The starting design was a 77-residue minibinder that laid a short strand along its target, archaemetzincin from Archaea, and rested its helices against the neighbouring target loops.

Target sequence: MFCSRSKIGVHMIIGIVPTGKVGSRISFMERMMEEIEKSFKKSDIDLSCQMIPKKTLNIPKLAYNERVGKHLTQPFFDLGMEMKNKAEKVLTEEIRNVLVVTDVDIYDPPYIELYGQANDSIALVSIFRLRNKATNTKLLERTVKESVHELGHTFGLKHCKNKDCVMNFSLNEYDIDDKTQFFCTECSKILKTNGREAWASWDWAKS

Starting binder sequence: GRRYPSLHGSGRALLAVLRYPSPEERERGARDLVRTNGFRSPAQVEDFFDQVASAIPEKDMPAFNEVKADMIRIVEE

Backbone model:
Amino acid sequence: MFCSRSKIGVHMIIGIVPTGKVGSRISFMERMMEEIEKSFKKSDIDLSCQMIPKKTLNIPKLAYNERVGKHLTQPFFDLGMEMKNKAEKVLTEEIRNVLVVTDVDIYDPPYIELYGQANDSIALVSIFRLRNKATNTKLLERTVKESVHELGHTFGLKHCKNKDCVMNFSLNEYDIDDKTQFFCTECSKILKTNGREAWASWDWAKS
Amino acid sequence: GRRYPSLHGSGRALLAVLRYPSPEERERGARDLVRTNGFRSPAQVEDFFDQVASAIPEKDMPAFNEVKADMIRIVEE
């Protein structure tokens, strides 16, 4: 069994939780995962994305708020954590970070319009607002950038002032189009440091 | 600890308020944002403004700080 990590020889897995209609678009999901892997590889982080599970999940029913017409993000984070825990037991491998992918309109007051959101372990991306004036190619590019951005937060990165950095904060989809899918030099340095610490912390956490 | 979300879209409404021509209009806009977006505490206001600050043009920063202060005051009412 080989490990494919460049510095420590340990392969890192990002869990991808597919939901809704976008989760069933297999070619889209596979290309997205490949591009995410490229973004981290350029920063010398050797990881692979793995779908957990391989079939799309239903949108959490408790997420929808009829009064607002949008879906709360918390039930997606709960789903991400559930699938992370289940996958770790089945695979007998650590899954440090998770990306939940959806196509419904998400919100988390006071943030009433979101492309994505993250906490310490779980990233969430929605293509709902990324579709605006997008070809399939443009939608994929935007989704990759937003996914890498939210995953960056799960590695401890904050927003970056470098306009080309994927961690630069975007107000709209055109701001997303103007940045790259790659971390700048400063963010890459932090990412590598935090990645090493997260791997060590998992060992201690015993869960 | 939980990390605060990366915002997109929600900062658009703030930027529009920052560009209202008078302090009185901006204060009304601040009040509308508090109500519509569901701000409930000064901490939420501070976090929201911290998250979007890097996307705000330098010329809009005086209004940015003004509206932040207004929203902190409004949520405490």

Binder residues P5 to S10 ran beside the target strand spanning Y115 to A118. Binder N37, F39, D47 and F48 gathered around the target loop bearing P110 and Y111, while binder V52 and A55 met the loop bearing F169 and L171. All structures and binding effects described here were computed rather than measured, and experiments might tell a different story.

## Mutant 1: R3->N/S6->K

Binder R3 grazed target A118 and N119, and binder S6 lightly touched the target strand and nearby H149, E150 and H153. The double mutant was predicted to bind much more weakly than its parent, the best design so far, and was discarded. It could not be placed reliably on the target. Lysine may have been too large for the serine's site, although the mutations were not tested separately.

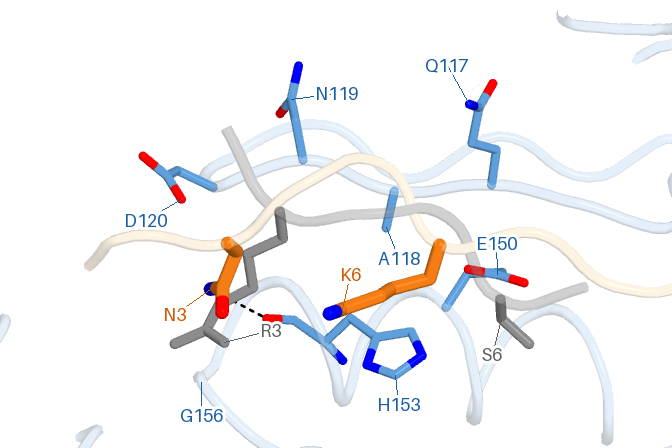
R3->N/S6->K is shown near target A118, N119, E150 and H153, with old side chains gray, new ones orange and target residues blue. Only one of the repeated predictions is pictured each time, with dashes for its possible hydrogen bonds; the text counts only contacts that most of the models share.

## Mutant 2: P5->K

Binder P5, just before the strand, lay against target Y111 and Q117. Lysine here was predicted to impair binding, so the parent stayed. No dependable binding mode emerged. In this background, the loop may have relied on proline's rigidity.

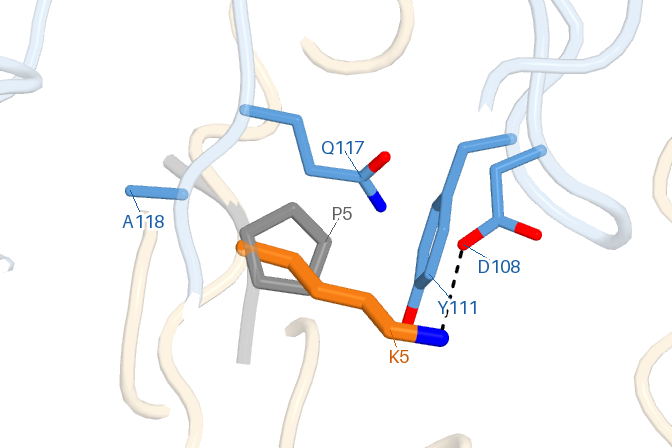
P5->K is shown beside target D108, Y111 and Q117.

## Mutant 3: R2->K/N37->I

Binder R2 only brushed target N119 and D120. Binder N37, in the second helix, hydrogen-bonded to the backbone of target P110 and leaned on P110 and I112. The pair was expected to reduce affinity and was dropped. Its placement was uncertain, but an isoleucine side chain cannot make asparagine's hydrogen bond, which offered one possible explanation.

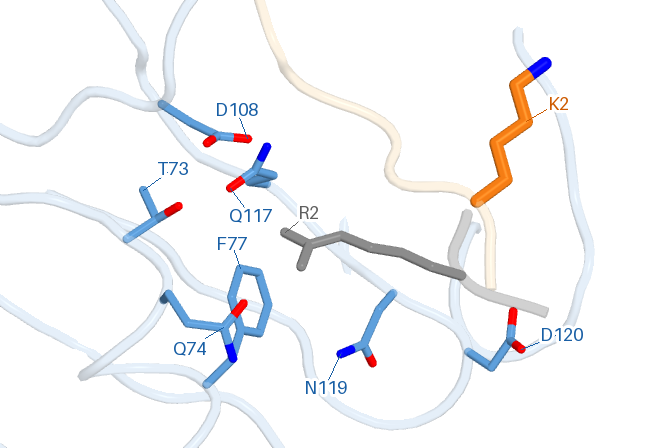
R2->K is shown with target Q74, N119 and D120.

## Mutant 4: F39->N

The ring of binder F39, a loop residue, rested on target P110. With asparagine in its place, the binder was predicted to bind more weakly, and F39 was retained. The modelled complex was unreliable. Aromatic rings stack well against proline, and a small polar amide probably made a poor substitute.

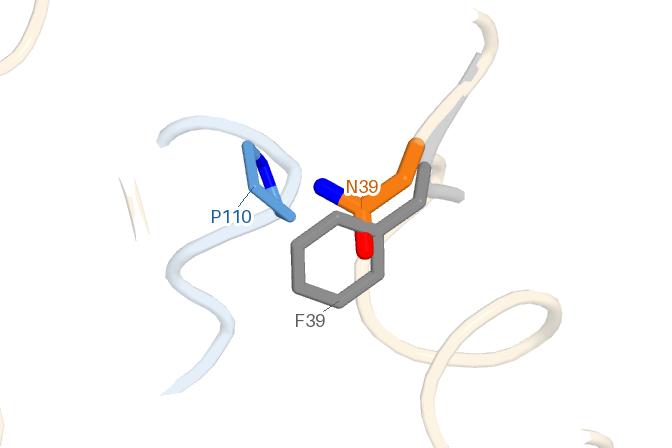
F39->N is shown by target P110, with the mutant laid onto the parent's pose.

## Mutant 5: H8->T/S10->K

On the binder strand, H8 hydrogen-bonded to target Y115 and to the backbone of S170 and L171. Binder S10 bonded to the backbone of target I112 and E113. Predicted binding fell sharply, and the parent was kept. No clear pose was found. Threonine may have been too short to bridge as histidine did, and lysine may have disrupted serine's close hydrogen bonds.

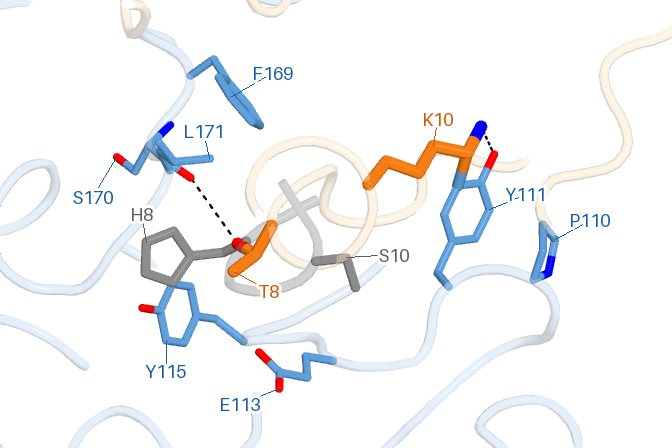
H8->T/S10->K is shown among target E113, Y115, S170 and L171.

## Mutant 6: R2->K/R12->K/F39->V

Binder R2 skimmed target N119 and D120, binder R12 in the first helix formed a salt bridge with target E173, and binder F39 covered target P110. Together the mutations were predicted to impair binding, and none was kept. The binding mode was left unresolved. Both lysines preserved charge, so loss of the aromatic ring was a plausible cause, consistent with F39->N but not isolated here.

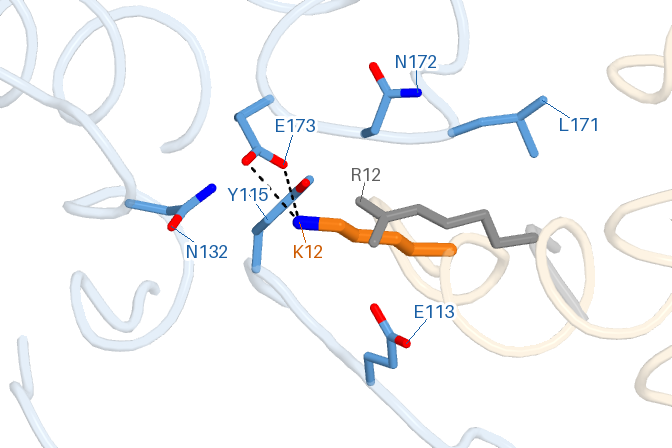
R12->K is shown near target N172 and E173.

## Mutant 7: L7->P

Binder L7, in the strand, touched both target Y111 and F169. The proline mutant was predicted to bind more tightly and became the parent. P7 kept only the Y111 contact, but its neighbour H8 gained a backbone hydrogen bond with target G116 and contact with F169, while giving up its packing against Y115. Proline restricts backbone rotation, and it may have held the strand in a shape that paired better with the target.

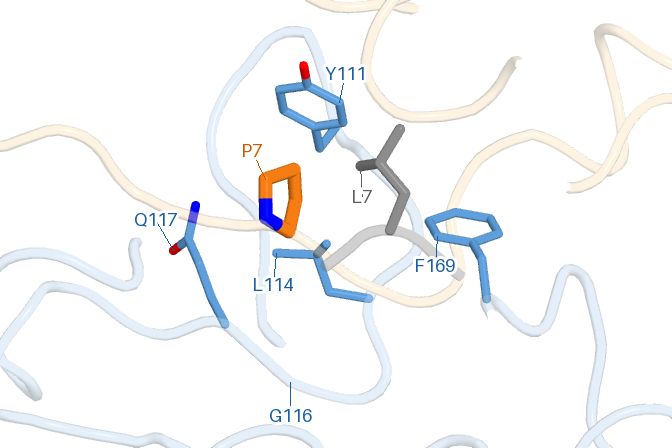
L7->P is shown with target Y111, G116 and F169.

## Mutant 8: R3->L/P7->I/S54->F

In the new parent, binder R3 lay against target N119 and binder P7 against target Y111. Binder S54, in the third helix, just reached target H159 and F169. A large loss of affinity was expected, and the mutant was set aside. Without a trustworthy pose, the cause remained open, though losing proline's constraint or adding a bulky ring at position 54 could have contributed.

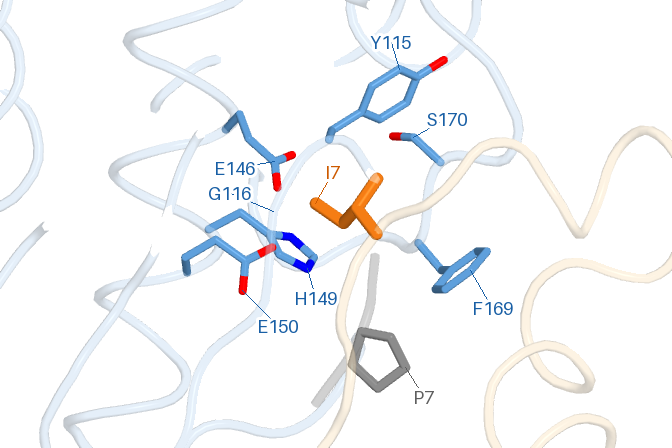
P7->I is shown near target Y115, G116 and F169, with the mutant laid onto the parent's pose.

## Mutant 9: S10->A/A16->P/N37->Q

Binder S10 touched target Y111 and hydrogen-bonded to E113, binder A16 had no lasting target contact, and binder N37 bonded to the backbone of target P110. This combination was predicted to bind far more weakly and was not carried forward. Its position on the target was uncertain. Proline may have broken the first helix, while the other mutations removed or displaced hydrogen-bonding groups.

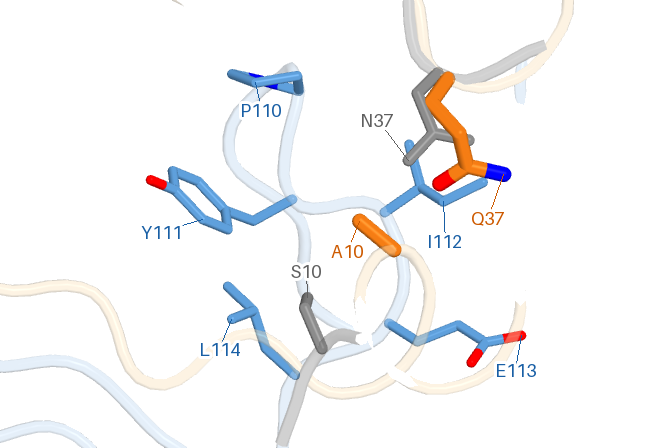
S10->A/N37->Q is shown by target P110, I112 and E113, with the mutant laid onto the parent's pose.

## Mutant 10: H8->Y/F48->Y

Binder H8 paired with the backbone of target Y115 and G116, hydrogen-bonded to E146 and S170, and nestled against H149 and F169. Binder F48 rested on target Y111. The tyrosines were expected to reduce affinity, so the parent stood.

Y48 still met target Y111, but the binder shifted, and Y8 lay instead against target E113, Y115, R129 and N172. New contacts, including a salt bridge from binder R3 to target D108, apparently did not compensate. Tyrosine probably fitted the histidine's polar pocket poorly, although an effect of Y48 could not be excluded.

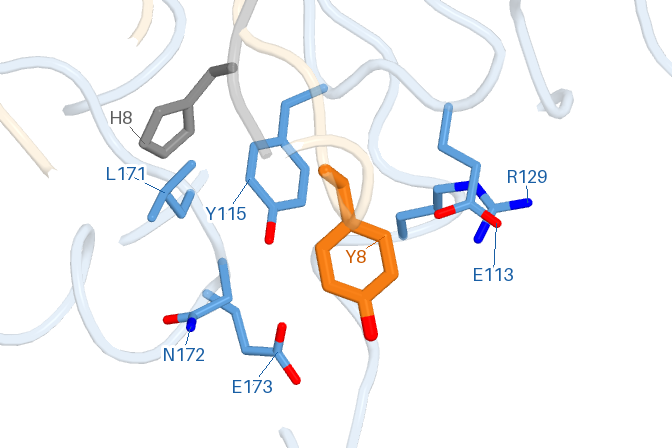
H8->Y is shown with target E113, Y115, R129 and N172, with the parent laid onto the new pose.

## Mutant 11: R12->D/Y20->L

Binder R12 formed its salt bridge with target E173, whereas the binder loop residue Y20 made no persistent target contact. The mutations were predicted to improve binding, and both passed into the parent.

D12 touched and hydrogen-bonded to target N172, and binder G11 gained a backbone hydrogen bond with target L171. Binder S10 settled against target E113, losing one hydrogen bond to it and its contact with Y111. The shorter aspartate may have let the backbones approach closely enough to outweigh the lost salt bridge, but its effect was not separated from that of L20.

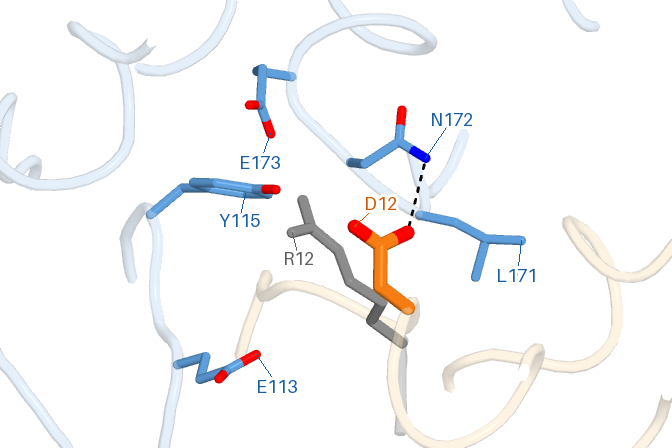
R12->D is shown beside target L171, N172 and E173.

## Mutant 12: S6->Y/S54->I/I56->Y

Binder S6 paired with the backbone of target A118 and sat against H153. Binder S54 and I56 touched target K161 and L171, respectively. Enlarging all three was predicted to impair binding severely, and the parent remained. No reliable complex was obtained. As with S6->K, crowding at position 6 was a reasonable suspicion, though that position never changed alone.

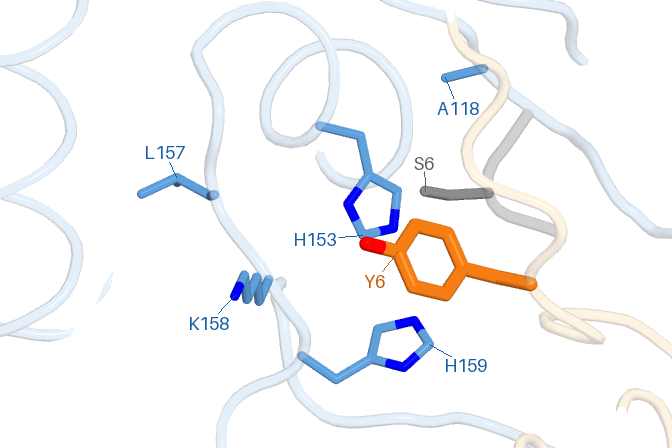
S6->Y is shown near target A118, H153 and H159.

## Mutant 13: P5->K

Binder P5 now contacted only target Q117. In this parent, lysine was expected to enhance affinity, and it was adopted. K5 hydrogen-bonded to target Q74 and stretched along Q74, F77 and Q117, while binder R3 gained a salt bridge with target D120 and a hydrogen bond to S121.

Lysine's hydrocarbon stem and polar tip suited this mixed surface, yet the same mutation had weakened predicted binding in mutant 2. The intervening mutations may have repositioned or stiffened the strand so that P5 was no longer needed.

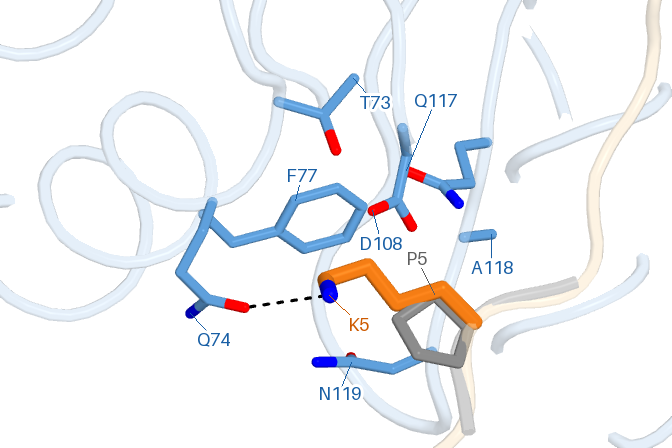
P5->K is shown with target Q74, F77 and Q117.

## Mutant 14: R3->Q/V52->L/E76->R

Binder R3 engaged target N119, D120 and S121, binder V52 leaned on target F169, and binder E76, in the fourth helix, had no stable target contact. The triple mutant was predicted to bind more tightly and replaced the parent. Q3 exchanged the salt bridge and the S121 bond for hydrogen bonds to target N119 and D120. L52 kept the F169 contact, perhaps filling the space better, while R76 remained unengaged. The contacts did not reveal which mutation mattered most.

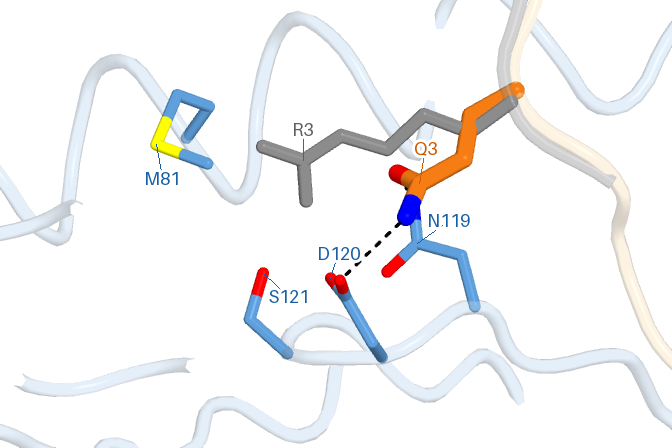
R3->Q is shown beside target N119, D120 and S121.

## Mutant 15: G11->F

Binder G11, in the loop before the first helix, shared a backbone hydrogen bond with target L171. Phenylalanine was expected to reduce affinity greatly and was rejected. F11 touched L171, but the backbone bond disappeared and the binder shifted. Binder Q3 left target N119 and D120 for Q117, and binder Y4 met target A118 and H153. The close approach of the backbones probably left no room for a large side chain.

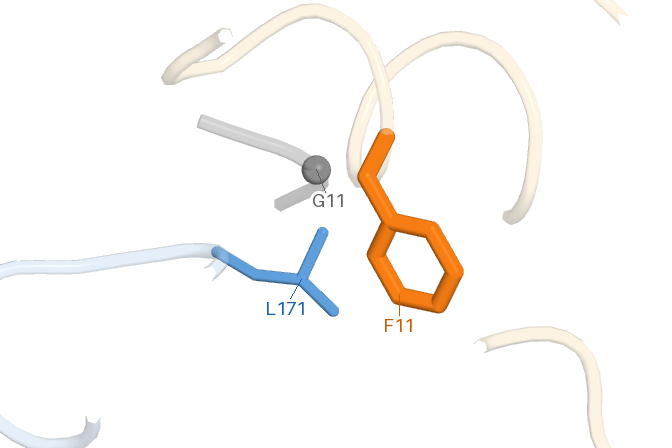
G11->F is shown next to target L171.

## What the target favored

The best design was mutant 14, which carried R3->Q/P5->K/L7->P/R12->D/Y20->L/V52->L/E76->R. It had a confidently modelled interface and was predicted to bind far more tightly than the starting design.

Final binder sequence: GRQYKSPHGSGDALLAVLRLPSPEERERGARDLVRTNGFRSPAQVEDFFDQLASAIPEKDMPAFNEVKADMIRIVRE

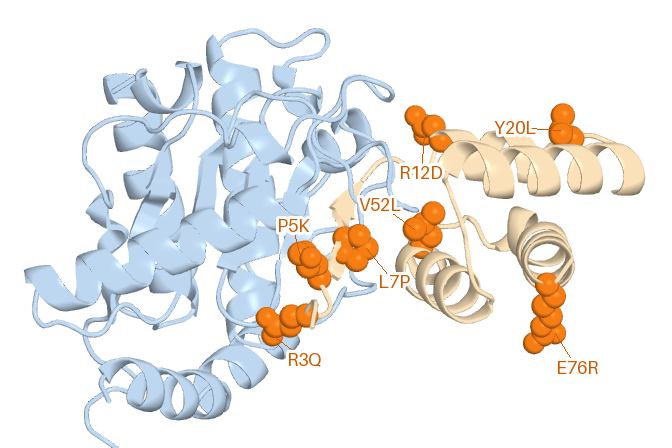
The final complex is shown with the target pale blue, the binder pale orange and side chains that differ from the start as orange spheres.

The predictions favored a binder whose residues 6 to 11 made backbone hydrogen bonds with target A118, G116, Y115, E113 and L171. That segment did best with small serines at 6 and 10, proline at 7, histidine at 8 reaching target E146, and glycine at 11. Polar side chains flanked it: glutamine at 3 for target N119 and D120, aspartate at 12 for target N172 and, in the later background only, lysine at 5 for target Q74.

Elsewhere, the favored design held the target P110 and Y111 loop with hydrogen bonds from binder N37 and D47 and the aromatic rings of F39 and F48. Nonpolar binder L52, A55 and I56 covered target F169 and L171.

Single mutations argued most directly against bulk at binder position 11 and loss of the ring at 39. Combined mutations suggested, less certainly, avoiding large residues at 6 and 54, replacements for H8, S10 or N37, and proline within the first helix.